Designing a minibinder against a Nitrosomonas DUF6398 protein

The starting design is a helical minibinder of 78 residues, set against the DUF6398 domain-containing protein of an unclassified Nitrosomonas. The target sequence may represent a single domain of that protein.

Target sequence: MGKTEQIPATLQERYDEITGLTNQFCQQHLNEEYRDLCRRMAVKLCHKRPSPIATGKTNTWACGIVYSAGRVNFLFDKNQTLHMQADELCQYFDFNPKTGSTKSTAIMELLKCG

Starting design: GEEAIKRLREALKSKDAKSVKKYFKYLKLNISPKNLDIAKEILESVKELAKTNPELKKFFKEYAPDFEYLIEVNALNQ

Computed backbone of the complex, before any changes:
Amino acid sequence: MGKTEQIPATLQERYDEITGLTNQFCQQHLNEEYRDLCRRMAVKLCHKRPSPIATGKTNTWACGIVYSAGRVNFLFDKNQTLHMQADELCQYFDFNPKTGSTKSTAIMELLKCG
Amino acid sequence: GEEAIKRLREALKSKDAKSVKKYFKYLKLNISPKNLDIAKEILESVKELAKTNPELKKFFKEYAPDFEYLIEVNALNQ
């Protein structure tokens, strides 16, 4: 039996929508390590009590999660082999950079990484 | 995760408590079956530095349990 990171039944559809967006972004622009990290972040958010991921736009959550994955792996540092501008990342999700960075800061605090 | 590991090792070597706290939190999110030995080594290094650094002692008490849990969980998936 593999590791159990069960998504609460009431959040499964939201989880699938959010990780569908982060999977697509990571597959198109980043890599498998980023994809897996974004999925782990989404799981942790689903297990918060109360779960903050239960409300709000799934696109906003996806943007903030990818942004946070970038922060903890230095994606926005132009000296990294895998590099992307924060503005470019936010524009993919139809957000201005402030919206993306603000959502990420909230997510990082929720995950105790800010 | 390799950049976070690199920066954390540099912060430990220079005894830069502020950077140690920041990159320890980043590495926590990056723990995977591929870096368990490194994560364990770093945990012990932070613990050792915390013995002589009150700021890190308080930080380690608060953040080490979750880090240890993530090492344990990822070891089961190895």
């Amino acid at each position: 039996m593999g590791k159990t990171e069960q998504i609460p039944a009431t959040l499964q559809e939201r989880y699938d929508e959010i990780t569908g967006l982060t999977n697509q972004f990571c597959q198109q622009h980043l890599n498998e390590e980023y994809r897996d990290l974004c999925r782990r972040m989404a799981v942790k958010l689903c297990h918060k009590r109360p779960s903050p991921i239960a409300t709000g736009k799934t696109n906003t959550w996806a943007c903030g999660i990818v942004y946070s994955a970038g922060r903890v792996n230095f994606l926005f540092d132009k000296n990294q082999t895998l590099h992307m501008q924060a503005d470019e990342l936010c524009q993919y999700f139809d957000f201005n950079p402030k919206t993306g960075s603000t959502k990420s800061t909230a997510i990082m605090e929720l995950l105790k990484c800010g | 995760g390799e950049e976070a590991i690199k920066r954390l090792r540099e912060a430990l070597k220079s005894k830069d408590a502020k950077s140690v706290k920041k990159y320890f939190k980043y590495l926590k999110l990056n723990i995977s079956p591929k870096n368990l030995d490194i994560a364990k080594e770093i945990l012990e290094s932070v613990k050792e530095l915390a013995k002589t650094n009150p700021e890190l002692k308080k930080f380690f008490k608060e953040y080490a349990p979750d880090f240890e849990y993530l090492i344990e969980v990822n070891a089961l998936n190895q």

The binder's second helix supplies much of the interface. Its Tyr26 lies against the target's Val72, Phe74 and Met108, with Tyr23 also touching Phe74. Binder Leu29 rests on Val72 and Cys113, and its backbone hydrogen-bonds to Arg40. On the same helix, Lys25 leans on Cys113 and hydrogen-bonds to the backbone of Gly114, Lys28 bonds to the backbone of Leu111, and Asn30 bonds to Asn73 and the backbone of Val72.

From the binder's first helix, Glu3 touches the target's Phe74 and Gln80, while Arg7 lies along Phe74 and forms a salt bridge with Asp77. The backbone of binder Gly1 bonds to target Asn73, and Tyr63, on the binder's fourth helix, meets target Lys112.

All structures and outcomes here are model predictions, and experiments might show something different. Each round makes one swap in the template, meaning the best design so far, and is judged against it.

Round 1. What does I31Y do in the loop after the binder's second helix? Result: predicted affinity is far lower. Ile31 only grazes the target's Arg40, yet with tyrosine there the model finds no reliable placement for the binder. So slight a contact does not explain the loss. The larger ring may disturb the binder's own structure next to its main contact helix.

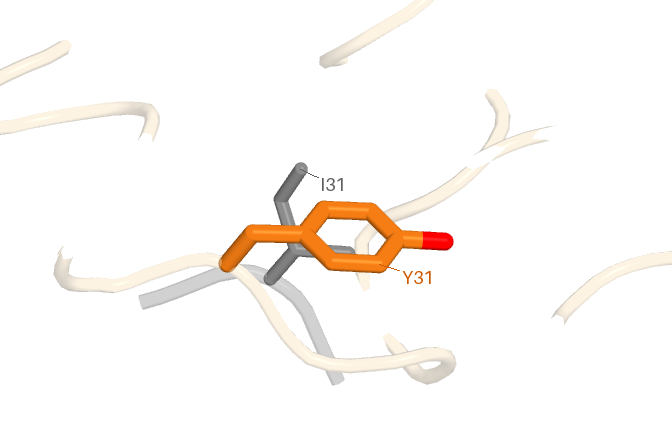
The I31Y site, with the old side chain in gray and the new in orange; target residues, blue in these close-ups, are too distant to be drawn here. Here and below, any dashes link polar atoms that lie close in one sampled model; only those that persist from model to model count as bonds in the text.

Round 2. How does E3N, in the first helix, fare? Result: it underperforms in silico. Glu3 touches the target's Phe74 and Gln80, whereas Asn3 keeps Phe74 and hydrogen-bonds to Gln80. Elsewhere, binder Lys28 loses its bond to Leu111, and binder Leu29 comes away from Val72. Asparagine is a poor helix former, which may cost more than the new hydrogen bond returns.

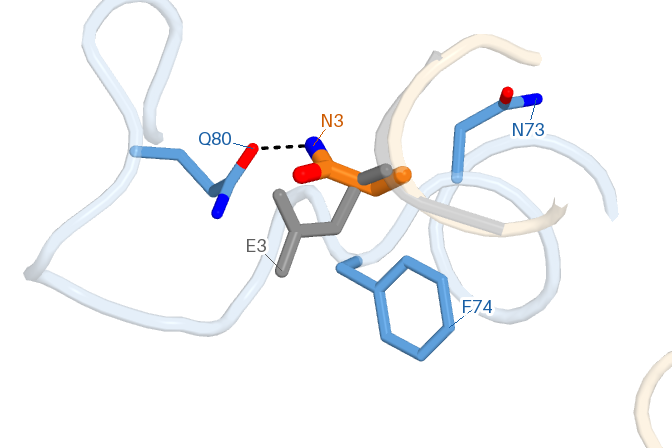
E3N beside the target's Asn73, Phe74 and Gln80.

Round 3. What follows from R7K, one turn along that helix? Result: the modelled interaction gets much weaker. Arg7 lies along the target's Phe74 and pairs with Asp77, but the lysine variant has no dependable docked position. Since both residues are positive, charge alone seems insufficient. Arginine's longer reach and flat guanidinium group may let it serve the ring and the carboxylate together.

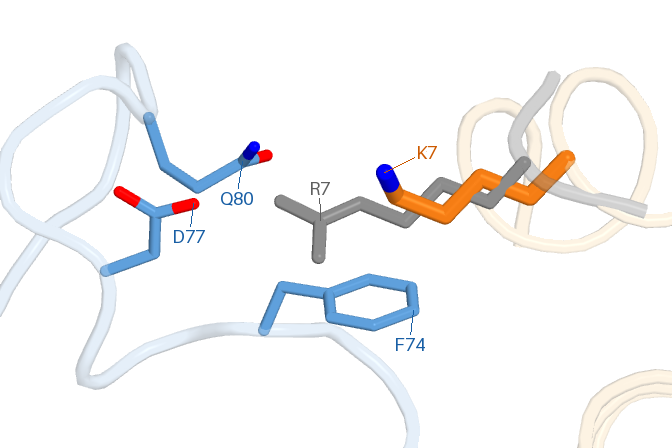
R7K with target residues Phe74, Asp77 and Gln80.

Round 4. What happens with E3A? Result: it comes out ahead in the prediction and becomes the template. Ala3 still touches the target's Phe74, although the Gln80 contact goes, as does the bond from binder Lys28 to Leu111. The gain therefore comes with no added contact. Alanine favors helices, and it may also spare the cost of holding a charged group near Phe74 and the like-charged Asp77.

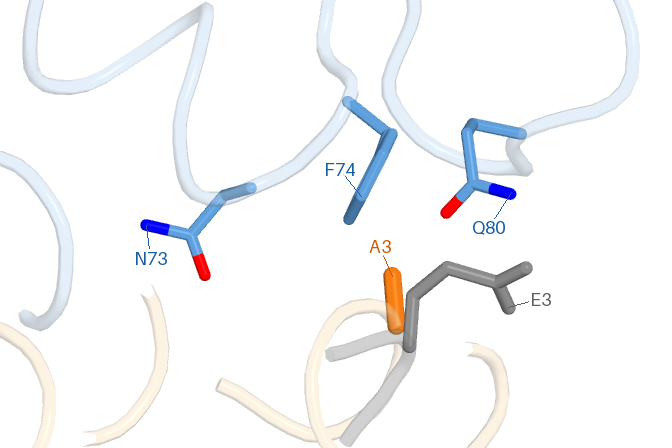
E3A near Asn73, Phe74 and Gln80 of the target.

Round 5. How does the design respond to D66F in its fourth helix? Result: the swap is predicted to be very harmful. Asp66 has no consistent partner on the target in this template, and with phenylalanine the binder cannot be placed with confidence. No lost contact accounts for this. A large hydrophobic ring may simply be ill suited to a position near the target's lysines.

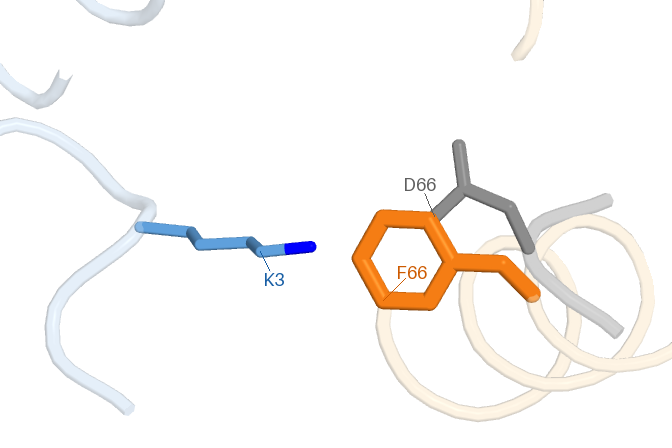
D66F, laid onto the earlier design's pose, with the target's Lys3.

Round 6. What is the effect of K25A in the second helix? Result: predicted affinity is lower. Ala25 keeps the contact with the target's Cys113 but cannot make lysine's hydrogen bond to the backbone of Gly114. This suggests that the amino group at the tip of the long side chain contributes something that a methyl group cannot replace.

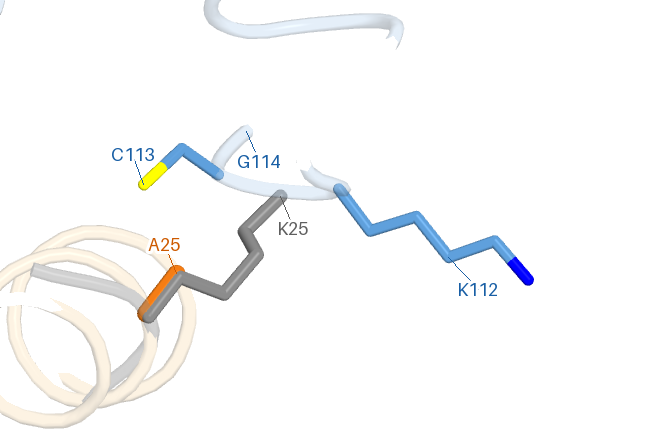
K25A alongside the target's Lys112, Cys113 and Gly114.

Round 7. Where does Y63W, in the fourth helix, leave the design? Result: it comes out behind in the prediction. In this template Tyr63 only brushes the target's Lys112, and tryptophan settles against it more fully. Meanwhile binder Lys25 loses its bond to Gly114. The larger ring may buy its local contact by shifting the fit along the end of the target chain.

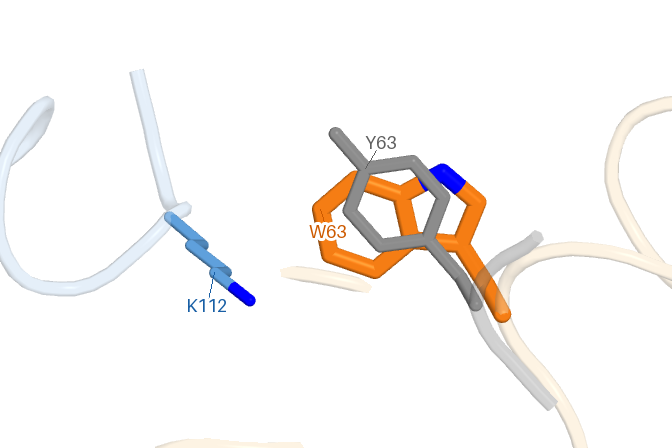
Y63W next to target Lys112.

Round 8. What does the charge reversal K25E bring? Result: the variant underperforms badly in silico. Lys25 touches the target's Cys113 and bonds to Gly114, while glutamate leaves no credible complex. Gly114 ends the modelled chain, where backbone oxygens would welcome a positive hydrogen-bond donor and repel an acid. That would explain why glutamate fares worse than the neutral alanine of round 6.

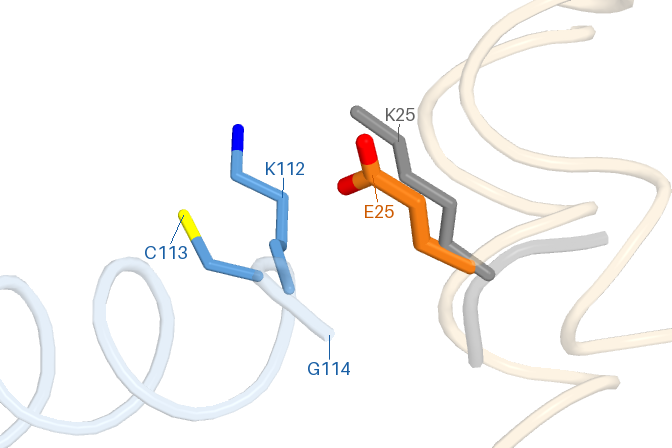
K25E with Lys112, Cys113 and Gly114 of the target.

Round 9. How does Y26H, in the second helix, turn out? Result: the modelled interaction becomes far weaker. Tyr26 spans the target's Val72, Phe74 and Met108, but histidine retains only Val72. Binder Lys28 recovers its bond to Leu111 without rescuing the design. The smaller, more polar ring probably covers too little of this hydrophobic patch.

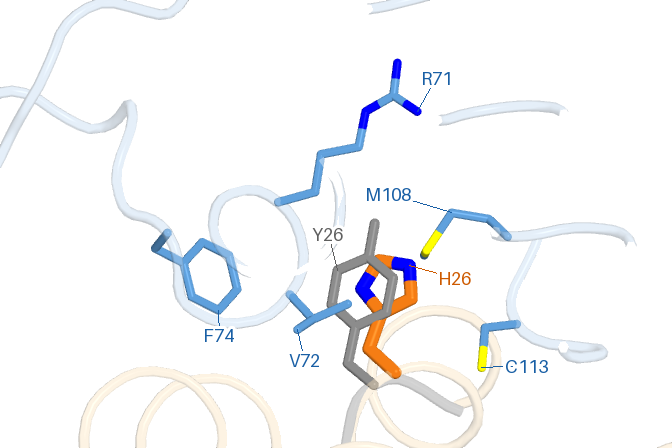
Y26H among the target's Arg71, Val72, Phe74, Met108 and Cys113.

Round 10. And what of Y26I at the same position? Result: predicted affinity is much lower. Tyrosine's fit against the target's Val72, Phe74 and Met108 gives way to a complex the model cannot settle. Isoleucine is hydrophobic, but it is short and branched close to the backbone. Taken with histidine, this suggests that the patch needs reach and a broad face as well as nonpolar character.

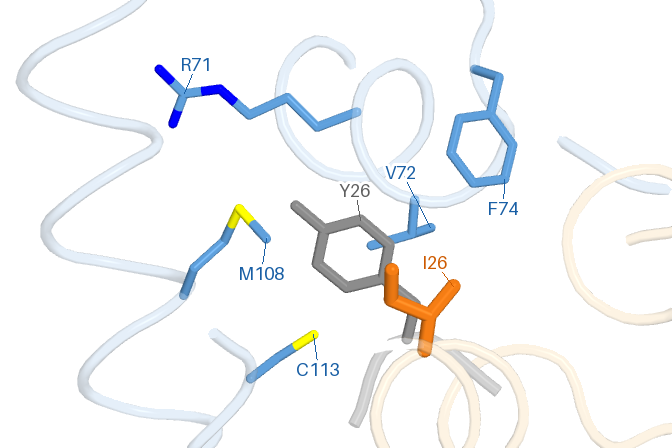
Y26I facing target residues Arg71, Val72, Phe74, Met108 and Cys113.

Round 11. What comes of R7F in the first helix? Result: it is predicted to be harmful. Phe7 preserves the contact with the target's Phe74 but gives up the salt bridge to Asp77. The loss is milder than with lysine in round 3, although the templates differ. A plausible reading is that a flat group against Phe74 matters most, and that arginine supplies both this and the charge pair.

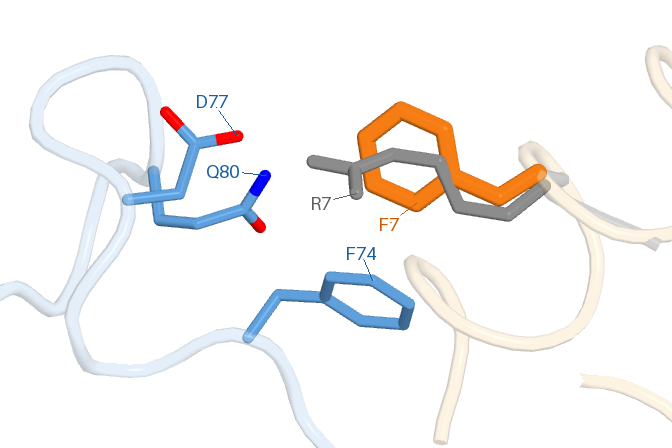
R7F beside the target's Phe74, Asp77 and Gln80.

Round 12. How does L29I, late in the second helix, compare? Result: it outperforms the template in silico and is carried forward along with E3A. In the template, Leu29 touches the target's Lys44 and Cys113, and its backbone bonds to Arg40. Ile29 keeps Lys44, gives up the others, and meets Met41 and Val72. The two side chains are the same size, so the gain probably comes from shape, with the shifted branch fitting this nonpolar surface better.

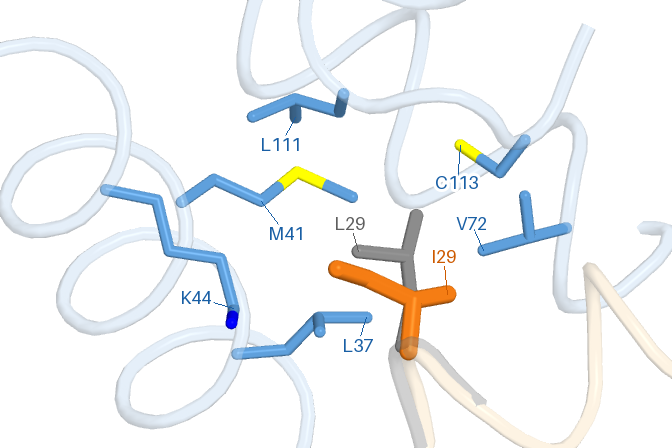
L29I amid the target's Leu37, Met41, Lys44, Val72, Leu111 and Cys113.

Round 13. What does K28Y do one residue earlier? Result: it falls far behind in the prediction. Lys28 has only glancing contact with the target's Leu111 and Lys112 in this template, yet the tyrosine variant has no trustworthy binding position. Those contacts say little about why. A rigid ring may fit poorly where a flexible, positive side chain can approach the backbone oxygens at the end of a target helix.

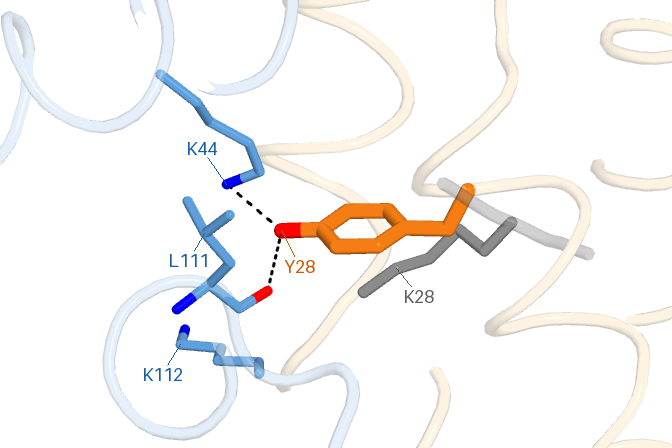
K28Y near Lys44, Leu111 and Lys112 of the target.

Round 14. What changes with G1M at the start of the binder? Result: the modelled interaction gets weaker. Glycine and methionine both make the backbone hydrogen bond to the target's Asn73, so the contacts leave the decline unexplained. Methionine adds a hydrophobic side chain that finds no steady partner, and it may restrict the chain's end.

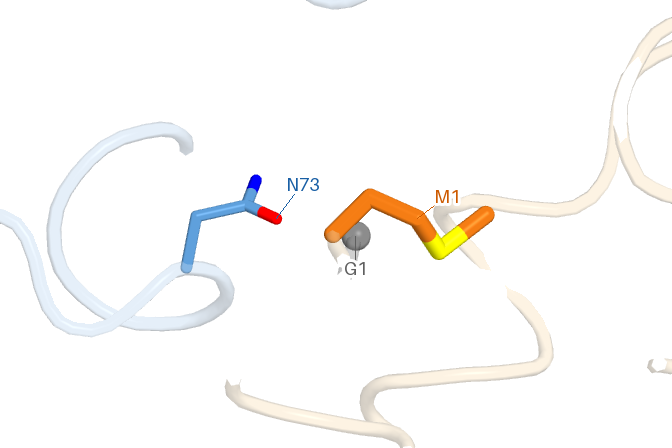
G1M with the target's Asn73.

Round 15. How does Y26K fare in the second helix? Result: it is predicted to be severely harmful. With lysine replacing the ring that covers the target's Val72, Phe74 and Met108, no convincing complex emerges. Lysine has length but no broad face, and it brings a charge to a nonpolar patch. Like histidine and isoleucine, it seems unable to reproduce tyrosine's coverage.

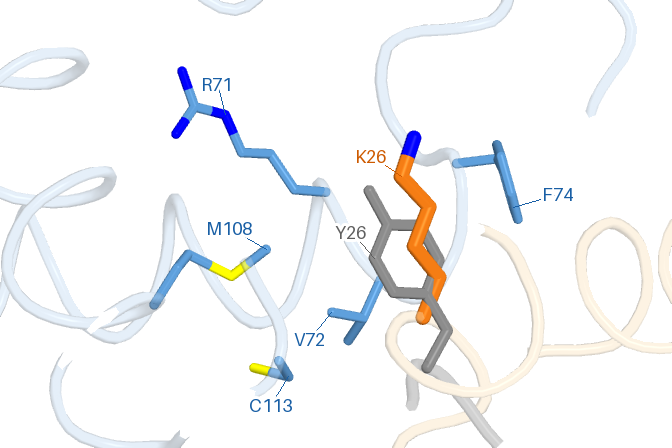
Y26K, laid onto the earlier design's pose, with the target's Arg71, Val72, Phe74, Met108 and Cys113.

Round 16. What is the outcome of L70E in the fourth helix? Result: predicted affinity is higher, and the swap joins E3A and L29I in the template. Leu70 hardly reaches the target's Lys44, whereas Glu70 forms a salt bridge with it. Binder Asp66 now pairs with Lys112 as well, and binder Lys28 regains its bond to Leu111. An acid appears to suit this positive flank of the target, and may draw the fourth helix into a better position.

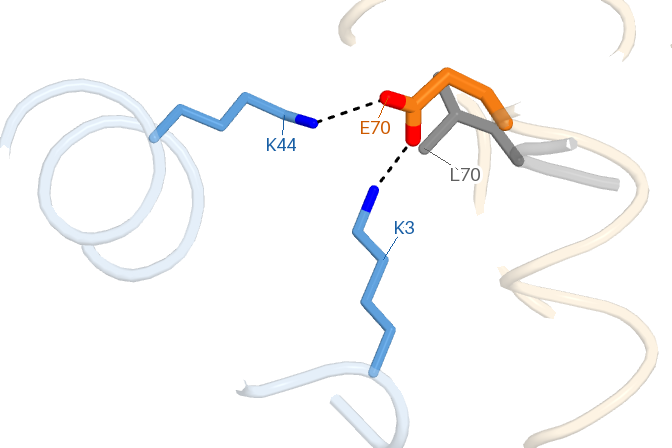
L70E with target residues Lys3 and Lys44.

Round 17. What does Y63N do to that same helix? Result: it is predicted to be harmless, with no real gain either, so the template stays. Tyr63 rests against the target's Lys112, while asparagine makes no lasting contact. The bonds from binder Lys25 to Gly114 and from binder Lys28 to Leu111 also disappear. These contacts seem dispensable in this template, which cautions against blaming the Gly114 bond alone for rounds 6 and 7.

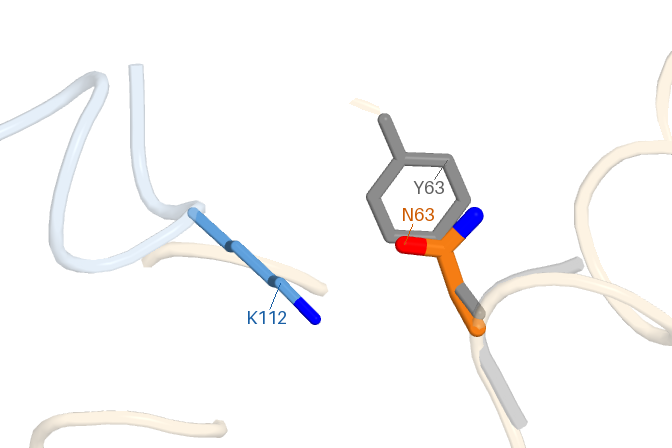
Y63N beside Lys112 of the target.

Round 18. How does A3W play out in the first helix? Result: it underperforms by a wide margin in silico. Ala3 touches only the target's Phe74, while tryptophan keeps that contact and also lies against Gln80 and hydrogen-bonds to it. The added contacts do not explain the loss, though the bulky ring may strain the fit around Phe74. As with asparagine in round 2, a bond to Gln80 comes with a poorer prediction.

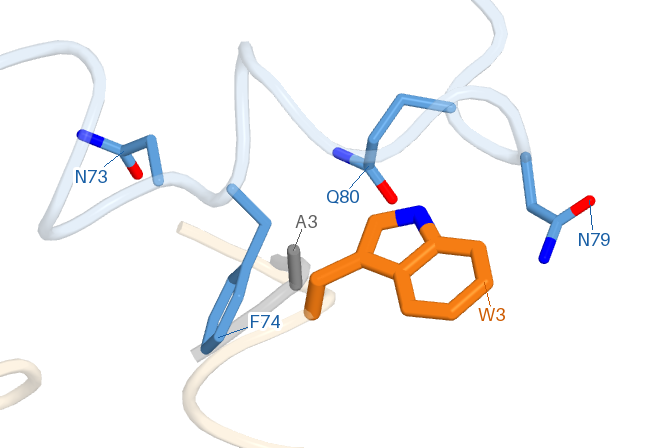
A3W near the target's Asn73, Phe74, Asn79 and Gln80.

Round 19. What difference does Y23F make in the second helix? Result: predicted affinity is about the same, and the template keeps its tyrosine. Either ring sits against the target's Phe74. The swap removes only the hydroxyl group, which therefore appears to contribute little here.

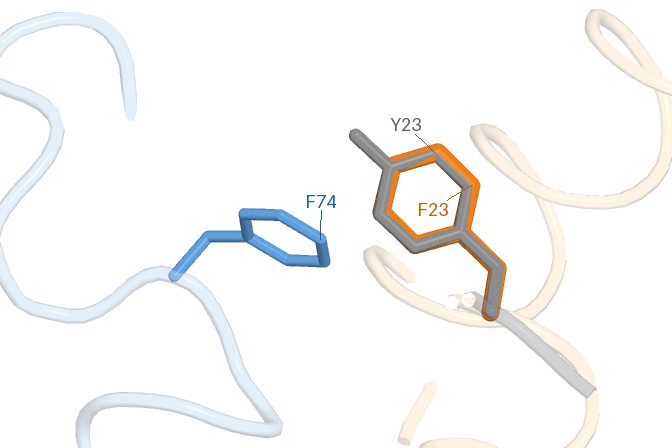
Y23F against target Phe74.

The best design overall is the template from round 16, carrying E3A, L29I and L70E. It comes out far ahead of the starting design in the prediction, and its interface is modelled with confidence. In this complex the backbone of binder Gly1 bonds to the target's Glu33 as well as Asn73, and binder Lys28 bonds to the backbones of both Leu111 and Lys112.

Final design: GEAAIKRLREALKSKDAKSVKKYFKYLKINISPKNLDIAKEILESVKELAKTNPELKKFFKEYAPDFEYEIEVNALNQ

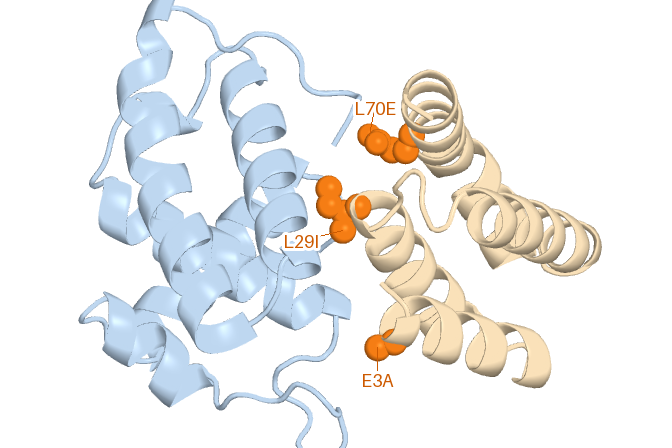
The whole final complex, with the target in pale blue, the binder in pale orange, and the side chains that differ from the start as orange spheres.

The predictions favor a binder that covers the target's hydrophobic surface with closely matched shapes. Binder position 26 needs a large ring across Val72, Phe74 and Met108, and nothing tried replaces tyrosine. Position 29 does better with isoleucine than leucine, reaching Met41, Lys44 and Val72. Around the target's Phe74, the preferred binder residues are arginine at 7, which also pairs with Asp77, a small alanine at 3, and either tyrosine or phenylalanine at 23.

At the edges, the predictions favor complementary charge: binder Glu70 and Asp66 opposite the target's Lys44 and Lys112, and binder Lys25 and Lys28 near the backbone at the end of the target chain. Binder Asn30 hydrogen-bonds to Val72 and Asn73 in both the starting and final designs, but its importance is untested. Position 63 tolerates asparagine in place of tyrosine, though tryptophan does worse.

The predictions argue against an acid at binder position 25, lysine at 7 or 26, methionine at 1, and bulky rings at 3, 28, 31 or 66. They also argue against judging a swap by its added contacts, since a bond to the target's Gln80 never improves the modelled result, while trimming the same binder position to alanine does.